Client: The target is a bacterial NTF2 fold immunity protein domain-containing protein: MSSTEQALKVLKLFLTEMKKWEDYWFEFRCANLGVNLNYRKELKQEIDAIYEKYVTVRERKLGKQVALSTQYPSTFTPDGEIISCELSANNKKIVIEVHKKFDTGVVYEYRYTLIFKNKEWRVDKREVLEYDGRWCKSSL

The starting design is a 63-residue minibinder: MSKEAFELLEKFVVSQKINERNGRPVAEFLLKPGVDPEKVRKKIKELPEEYRRAIPVFYYLNQ

A model of the two together, with the target as the first chain:
């Protein structure tokens, strides 16, 4: 399996688990609006486990692990179209562009950076293409 | 809001985010271009009570 194929596998597994987490907890919250339930520990433990498995370790001030927000439809889309994979010259960094057209007609153009370290690929950051043509931070 | 509630608002919104702020549920709606927030607020009032317990917040893509 090539370096690019290995990185793509990691990205798709990450997106799959993030989508499952987000869809489940979004529906749970919708069913329990205004009810005082202590579910935040379980929700947090699950997303921490996903990050521990697939994401680079660094301090993050934004993102799902920090905000614990859940959105429908999820922007973590394992079924998105892979547009390009650009592997760095030293084979330690790859940038993967993913496009997803949602049923609402909105198209999101995402760019994921993965880092190869300690014999494994991990997702480091996500960016989204804004209407003005700039790639802007879209926190994990 | 359930997926069913989202489907009722589908003509007006791109997505819905559920958060908690100071222990209170907040529903953040990303509106489609040109949609009047008051029209969406009116449709939300047509939902069953259990779906209306979140504080609604509206915004547009690229805001």
């Amino acid at each position: 399996m090539s370096s690019t194929e290995q990185a793509l596998k990691v990205l798709k597994l990450f997106l799959t688990e993030m989508k499952k987490w987000e869809d489940y907890w979004f529906e749970f919250r919708c069913a329990n609006l205004g009810v005082n339930l202590n579910y935040r520990k379980e929700l947090k433990q699950e997303i921490d486990a996903i990050y521990e498995k697939y994401v680079t370790v660094r301090e993050r001030k934004l993102g799902k692990q920090v905000a614990l927000s859940t959105q429908y439809p999820s922007t973590f889309t394992p079924d998105g179209e892979i547009i390009s994979c650009e592997l760095s010259a030293n084979n330690k960094k790859i940038v993967i562009e993913v496009h997803k057209k949602f049923d609402t007609g909105v198209v999101y153009e995402y760019r994921y950076t993965l880092i190869f370290k300690n014999k494994e690929w991990r997702v480091d950051k996500r960016e989204v293409l804004e209407y003005d043509g700039r790639w802007c931070k879209s926190s994990l | 809001m359930s997926k069913e509630a989202f489907e009722l608002l589908e003509k007006f919104v791109v997505s819905q985010k559920i958060n908690e702020r100071n222990g209170r549920p907040v529903a953040e709606f990303l509106l489609k271009p040109g949609v009047d927030p008051e029209k969406v607020r009116k449709k939300i009032k047509e939902l069953p009570e259990e779906y209306r317990r979140a504080i609604p917040v509206f915004y547009y893509l690229n805001q």

Where do they meet?

Consultant: The binder's first strand pairs with a target strand, binder Q16 and I18 making backbone hydrogen bonds to target Y72 and T70. Target helices contribute F26, R29 and R40, while binder loops rest against target L33 and Y131. All structures and binding outcomes here are computed, not measured.

Client: Call the best design so far the incumbent, and build each variant on it. What do E20I, L61V and N62V do together?

Consultant: This variant is predicted to bind more weakly. In the incumbent, binder E20 forms a salt bridge with target R40, and loop residues L61 and N62 lie by target Y108 and Y131. Isoleucine cannot keep that charge pair, a plausible cost, but the variant has no reliable pose.

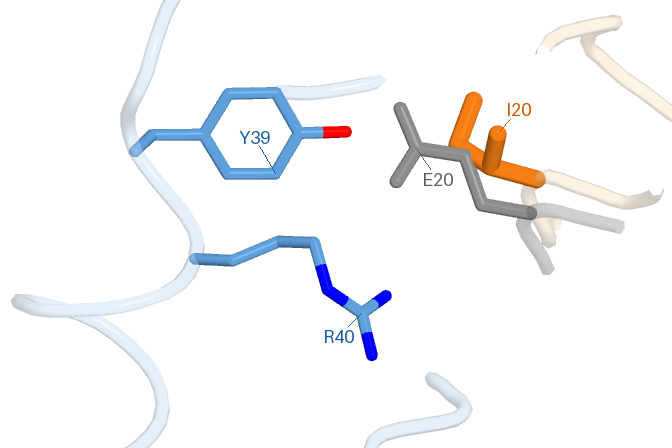
E20I is shown near target Y39 and R40, with the old side chain gray, the new one orange and target residues blue. In every panel, a dashed line is a polar contact in that particular model; some don't hold up in repeat predictions, and the text doesn't count them.

Client: What about F6A in the first helix, with Q16E and K17I in the first strand?

Consultant: Predicted affinity is lower, and the binder's placement is uncertain. Alanine removes the ring that lies against target Y72, while glutamate brings a charge toward target F26. Either could hurt, as could K17I.

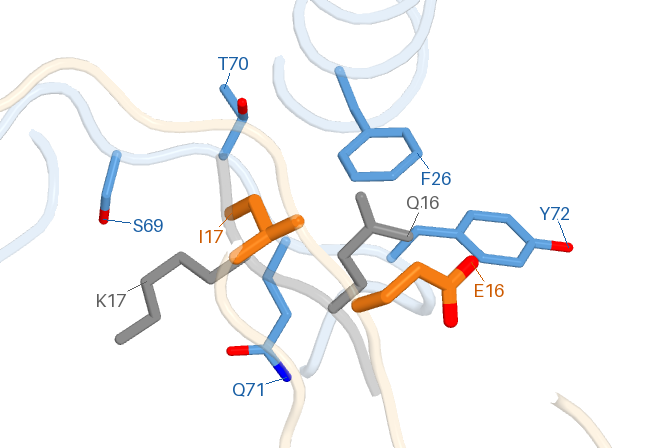
Q16E and K17I are laid onto the earlier pose, beside target F26, Q71 and Y72.

Client: And K17G alone?

Consultant: It is predicted to be tolerated, with no clear gain, so the incumbent stays. Lysine rests against target S69 and Q71, whereas glycine only grazes the target. Binder I18 gains a backbone hydrogen bond to target T70, and binder S15 loses its packing against target Q71. The lysine side chain appears dispensable.

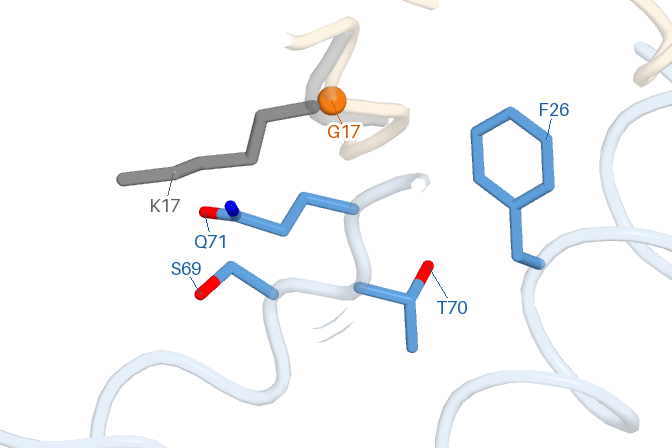
K17G is shown with target F26, S69, T70 and Q71.

Client: Suppose K17I comes with N19G and A54S?

Consultant: That is computed to be unfavorable. Binder K17 and N19 originally contact target S69, and A54, in a loop, meets target L33. Glycine may loosen the strand, and serine may suit leucine poorly, but no dependable pose confirms either idea.

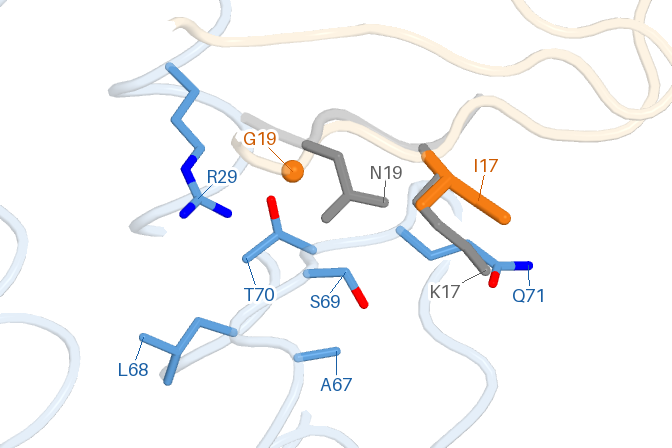
K17I and N19G appear near target R29, S69 and Q71.

Client: How do N19D, K32F and A54M fare?

Consultant: They are predicted to be damaging. Aspartate adds charge beside target S69, and the loop replacements put bulky hydrophobic groups near target T104 and L33. With the new contacts uncertain, the cause stays open.

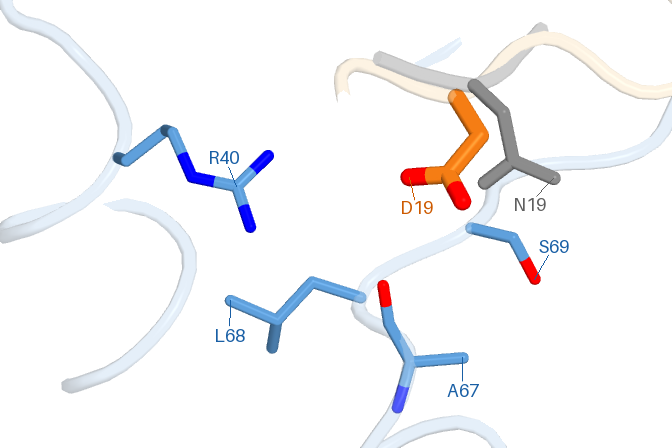
N19D is shown with target R40, A67, L68 and S69.

Client: What happens with Q16N, E20L and Y51R?

Consultant: Predicted affinity is lower, with no trustworthy pose. The variant shortens the side chain against target F26, removes the acid paired with target R40, and puts a charged loop residue near target L33. Each is a possible liability.

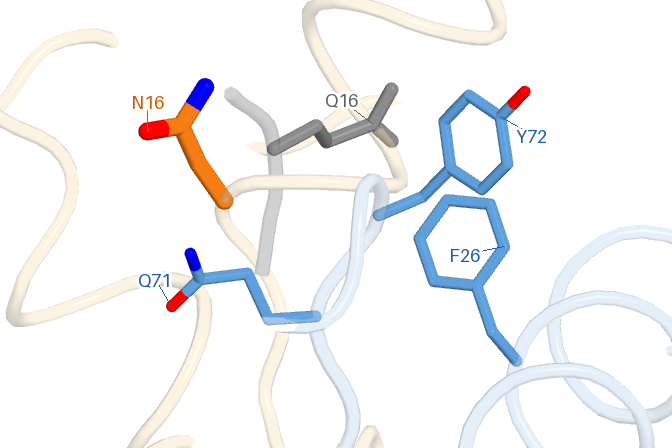
Q16N is laid onto the earlier pose, beside target F26, Q71 and Y72.

Client: And Q16I by itself?

Consultant: It is predicted to bind far more tightly and becomes the incumbent. Like glutamine, isoleucine contacts target F26 and pairs its backbone with target Y72. Its hydrophobic, beta-branched side chain probably suits both the aromatic neighbor and the strand conformation. Elsewhere, binder F6 gains packing against target T104, and binder K32 hydrogen-bonds to that threonine's backbone.

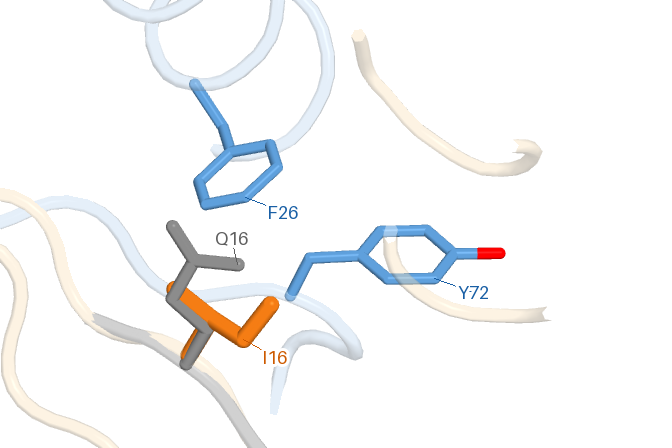
Q16I is shown with target F26 and Y72.

Client: What do K3W and Y51M do?

Consultant: Predicted affinity is about unchanged, so neither is kept. Tryptophan gives up lysine's contact with target Y72, and methionine only brushes the target where tyrosine lies against its C30 and A31. Binder F6 also loses its packing, but binder M1 and L9 reach target Y72, perhaps compensating.

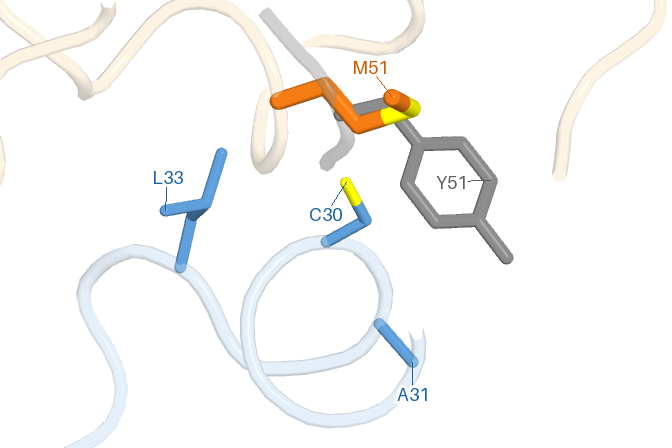
Y51M appears beside target C30, A31 and L33.

Client: What about I16R?

Consultant: That variant is predicted to bind far more weakly and cannot be placed with confidence. Arginine puts a long, charged side chain where isoleucine meets target F26. It is probably costly to bury and may disturb the backbone pairing with target Y72.

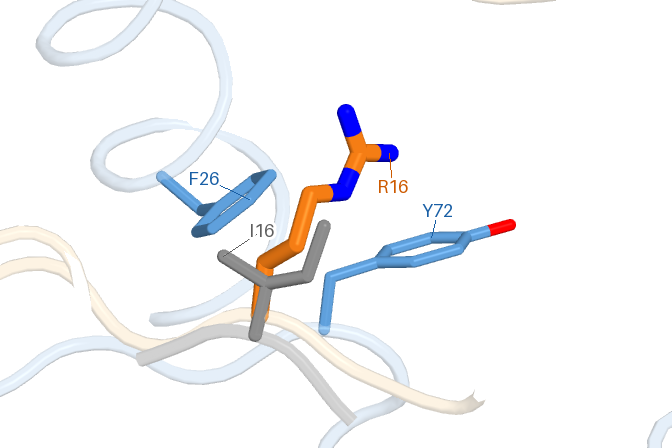
I16R is shown with target F26 and Y72.

Client: And I16L with K17N and L61M?

Consultant: These are predicted to be tolerated, without displacing the incumbent. Leucine preserves the contacts with target F26 and Y72, asparagine retains target Q71 but not S69, and methionine takes over the packing against target V106. In this combination, another aliphatic residue seems adequate at binder position 16.

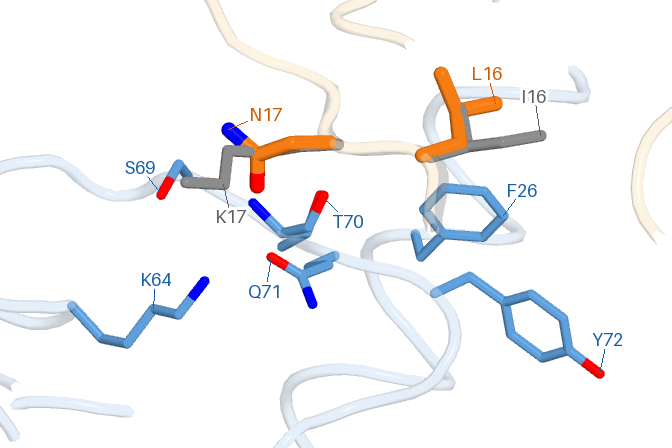
I16L and K17N appear near target F26, S69, Q71 and Y72.

Client: How does N22D compare?

Consultant: It is computed to be neutral and is not carried forward. Neither asparagine nor aspartate makes a lasting target contact from this binder loop, which probably explains the indifference.

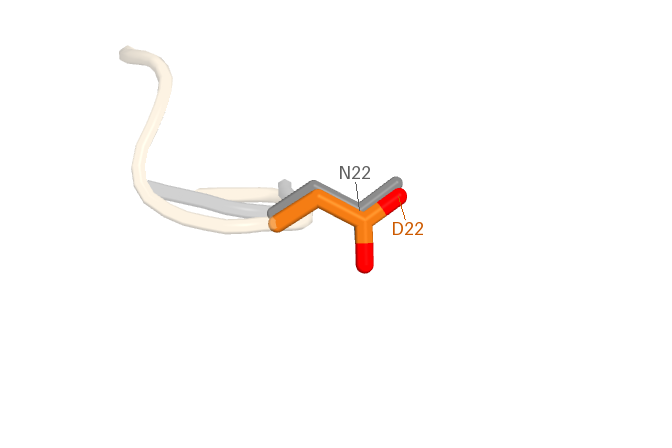
N22D is shown with no target residue close enough to draw.

Client: What if K17G joins F29I and L61P?

Consultant: Predicted affinity is higher, and all three enter the incumbent. Glycine again sheds lysine's packing, proline contacts target Y131 where leucine meets target V106, and binder position 29, in the second strand, has no persistent contact either way. Binder I18 and N19 gain hydrogen bonds to target T70 and R29, although binder V14 and I16 lose packing. K17G alone is neutral in the starting design, so the gain may depend on its companions or on Q16I.

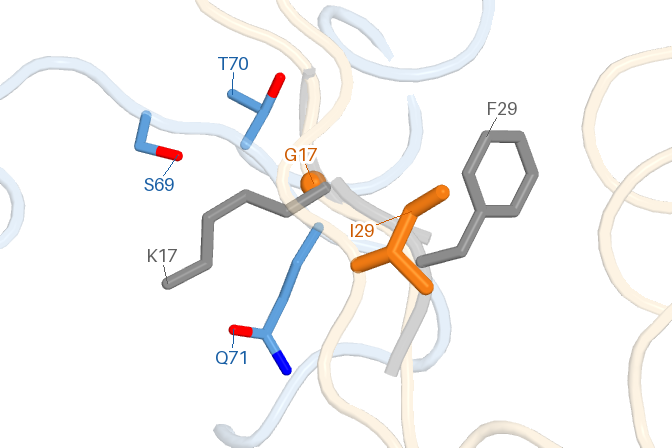
K17G and F29I are shown with target S69, T70 and Q71.

Client: What does S15Y do in the first strand?

Consultant: It is predicted to be severely damaging. Serine lightly touches target Q71, Y72, P73 and Y108. Tyrosine packs against Q71, but binder N19 loses hydrogen bonds to target R29 and R40, and binder E20 loses its salt bridge to R29. The large ring may push the strand out of position.

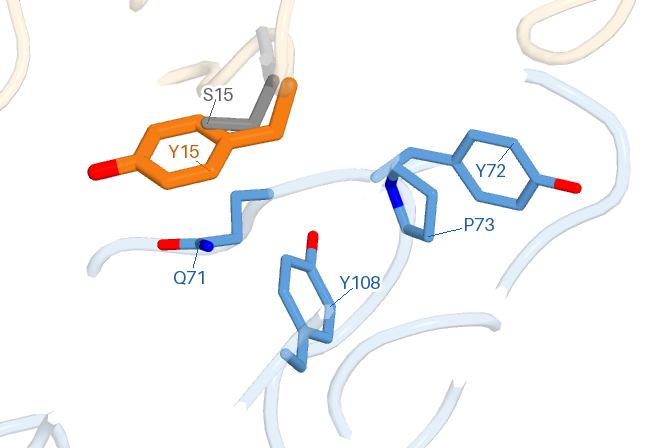
S15Y appears among target Q71, Y72, P73 and Y108.

Client: And E10V, I18K and N19L together?

Consultant: Predicted affinity is far lower, and no credible pose emerges. Lysine introduces charge where binder I18 nestles against target F26, R29 and C30. Leucine lacks the amide with which binder N19 can hydrogen-bond to target R29 and R40. Both look costly, though E10V, beside target T104, may contribute.

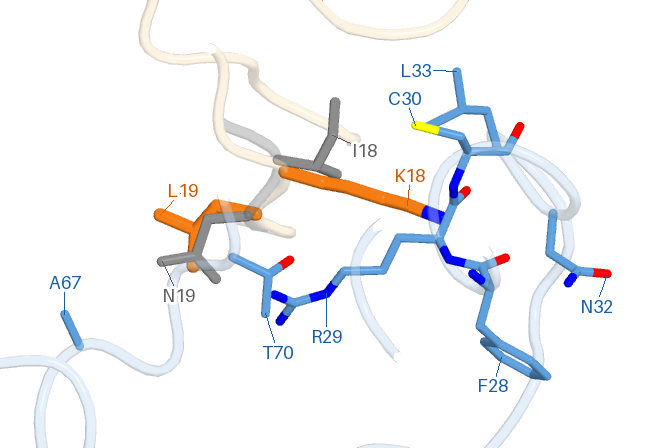
I18K and N19L are laid onto the earlier pose, near target R29, C30, A67 and T70.

Client: What about E10K with K11D?

Consultant: The pair is computed to be favorable and is carried forward. Binder position 10, ending the first helix, contacts target T104 before and after, while neither residue at loop position 11 engages the target steadily. The contacts do not explain the gain.

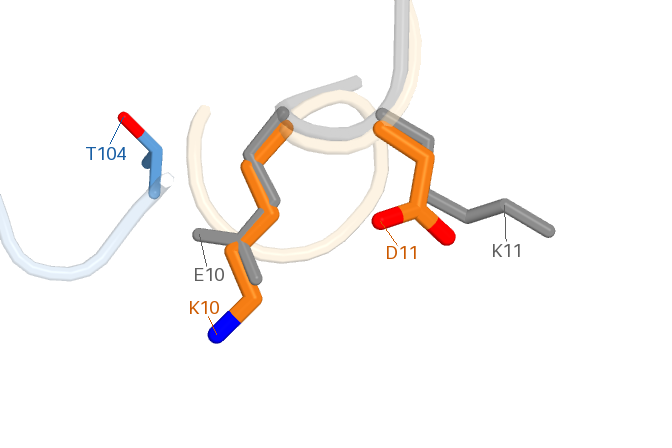
E10K and K11D are shown with target T104.

Client: How do E7R, I16M and I18Q fare?

Consultant: This variant is predicted to bind far more weakly. Binder position 7 loses only a glancing contact with target Y72. The backbone pairing survives, and glutamine still meets target F26, R29 and C30. Losing two strand-favoring isoleucines, one to a polar residue, may be responsible, but the contacts alone do not show why.

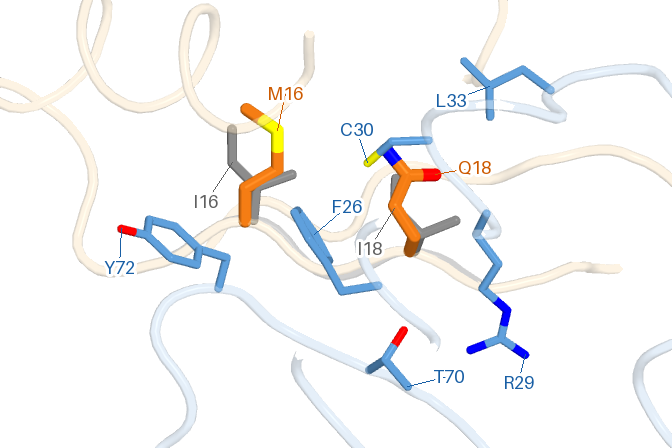
I18Q and I16M appear near target F26, R29, C30, T70 and Y72.

Client: And S2W, near the binder's N terminus?

Consultant: It is computed to be unfavorable. Tryptophan presses against target F26 and C30, which serine only skims. Extra contact need not help, and the ring may crowd a patch that binder I18 already uses.

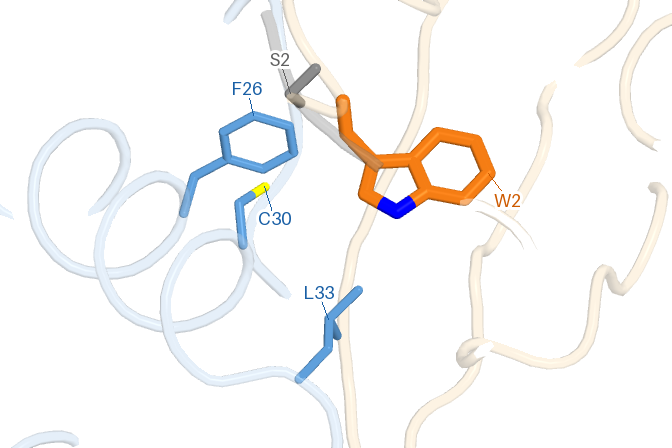
S2W is shown with target F26, C30 and L33.

Client: Which design is best overall?

Consultant: The incumbent carrying E10K, K11D, Q16I, K17G, F29I and L61P, which has a confidently modelled interface and is predicted to bind far more tightly than the start: MSKEAFELLKDFVVSIGINERNGRPVAEILLKPGVDPEKVRKKIKELPEEYRRAIPVFYYPNQ

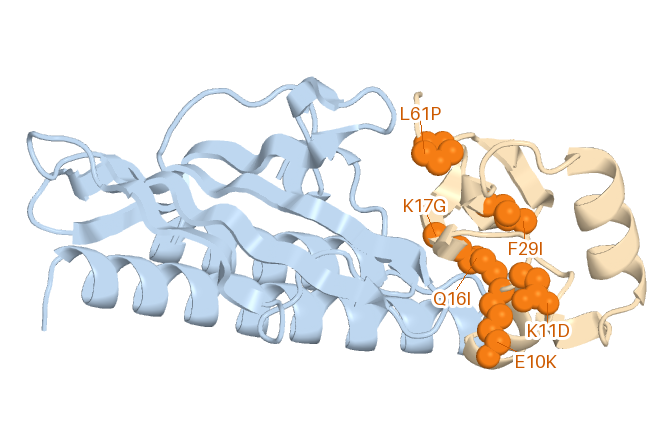
The whole final complex shows the target in pale blue and the binder in pale orange, with side chains that differ from the start as orange spheres.

Client: So what does this target want from a binder?

Consultant: The predictions favor a strand paired with target T70 and Y72, with aliphatic side chains at binder positions 16 and 18. Isoleucine at 16 has the clearest support, while I18 covers target F26, R29 and C30. They also favor a small residue at 15, and 17 needs no side chain.

Further along, the modelled interface is polar: binder N19 hydrogen-bonds to target R29 and R40, and binder E20 forms salt bridges with both. Around the strand, binder K3 pairs with target E27, binder F6 lies against target Y72, P73 and T104, and binder loops meet target L33 and Y131.

The predictions argue against arginine at binder position 16 and large aromatics at 2 or 15. Less directly, since the evidence comes from combined replacements, they discourage making 18 polar or giving up the amide at 19 and the acid at 20.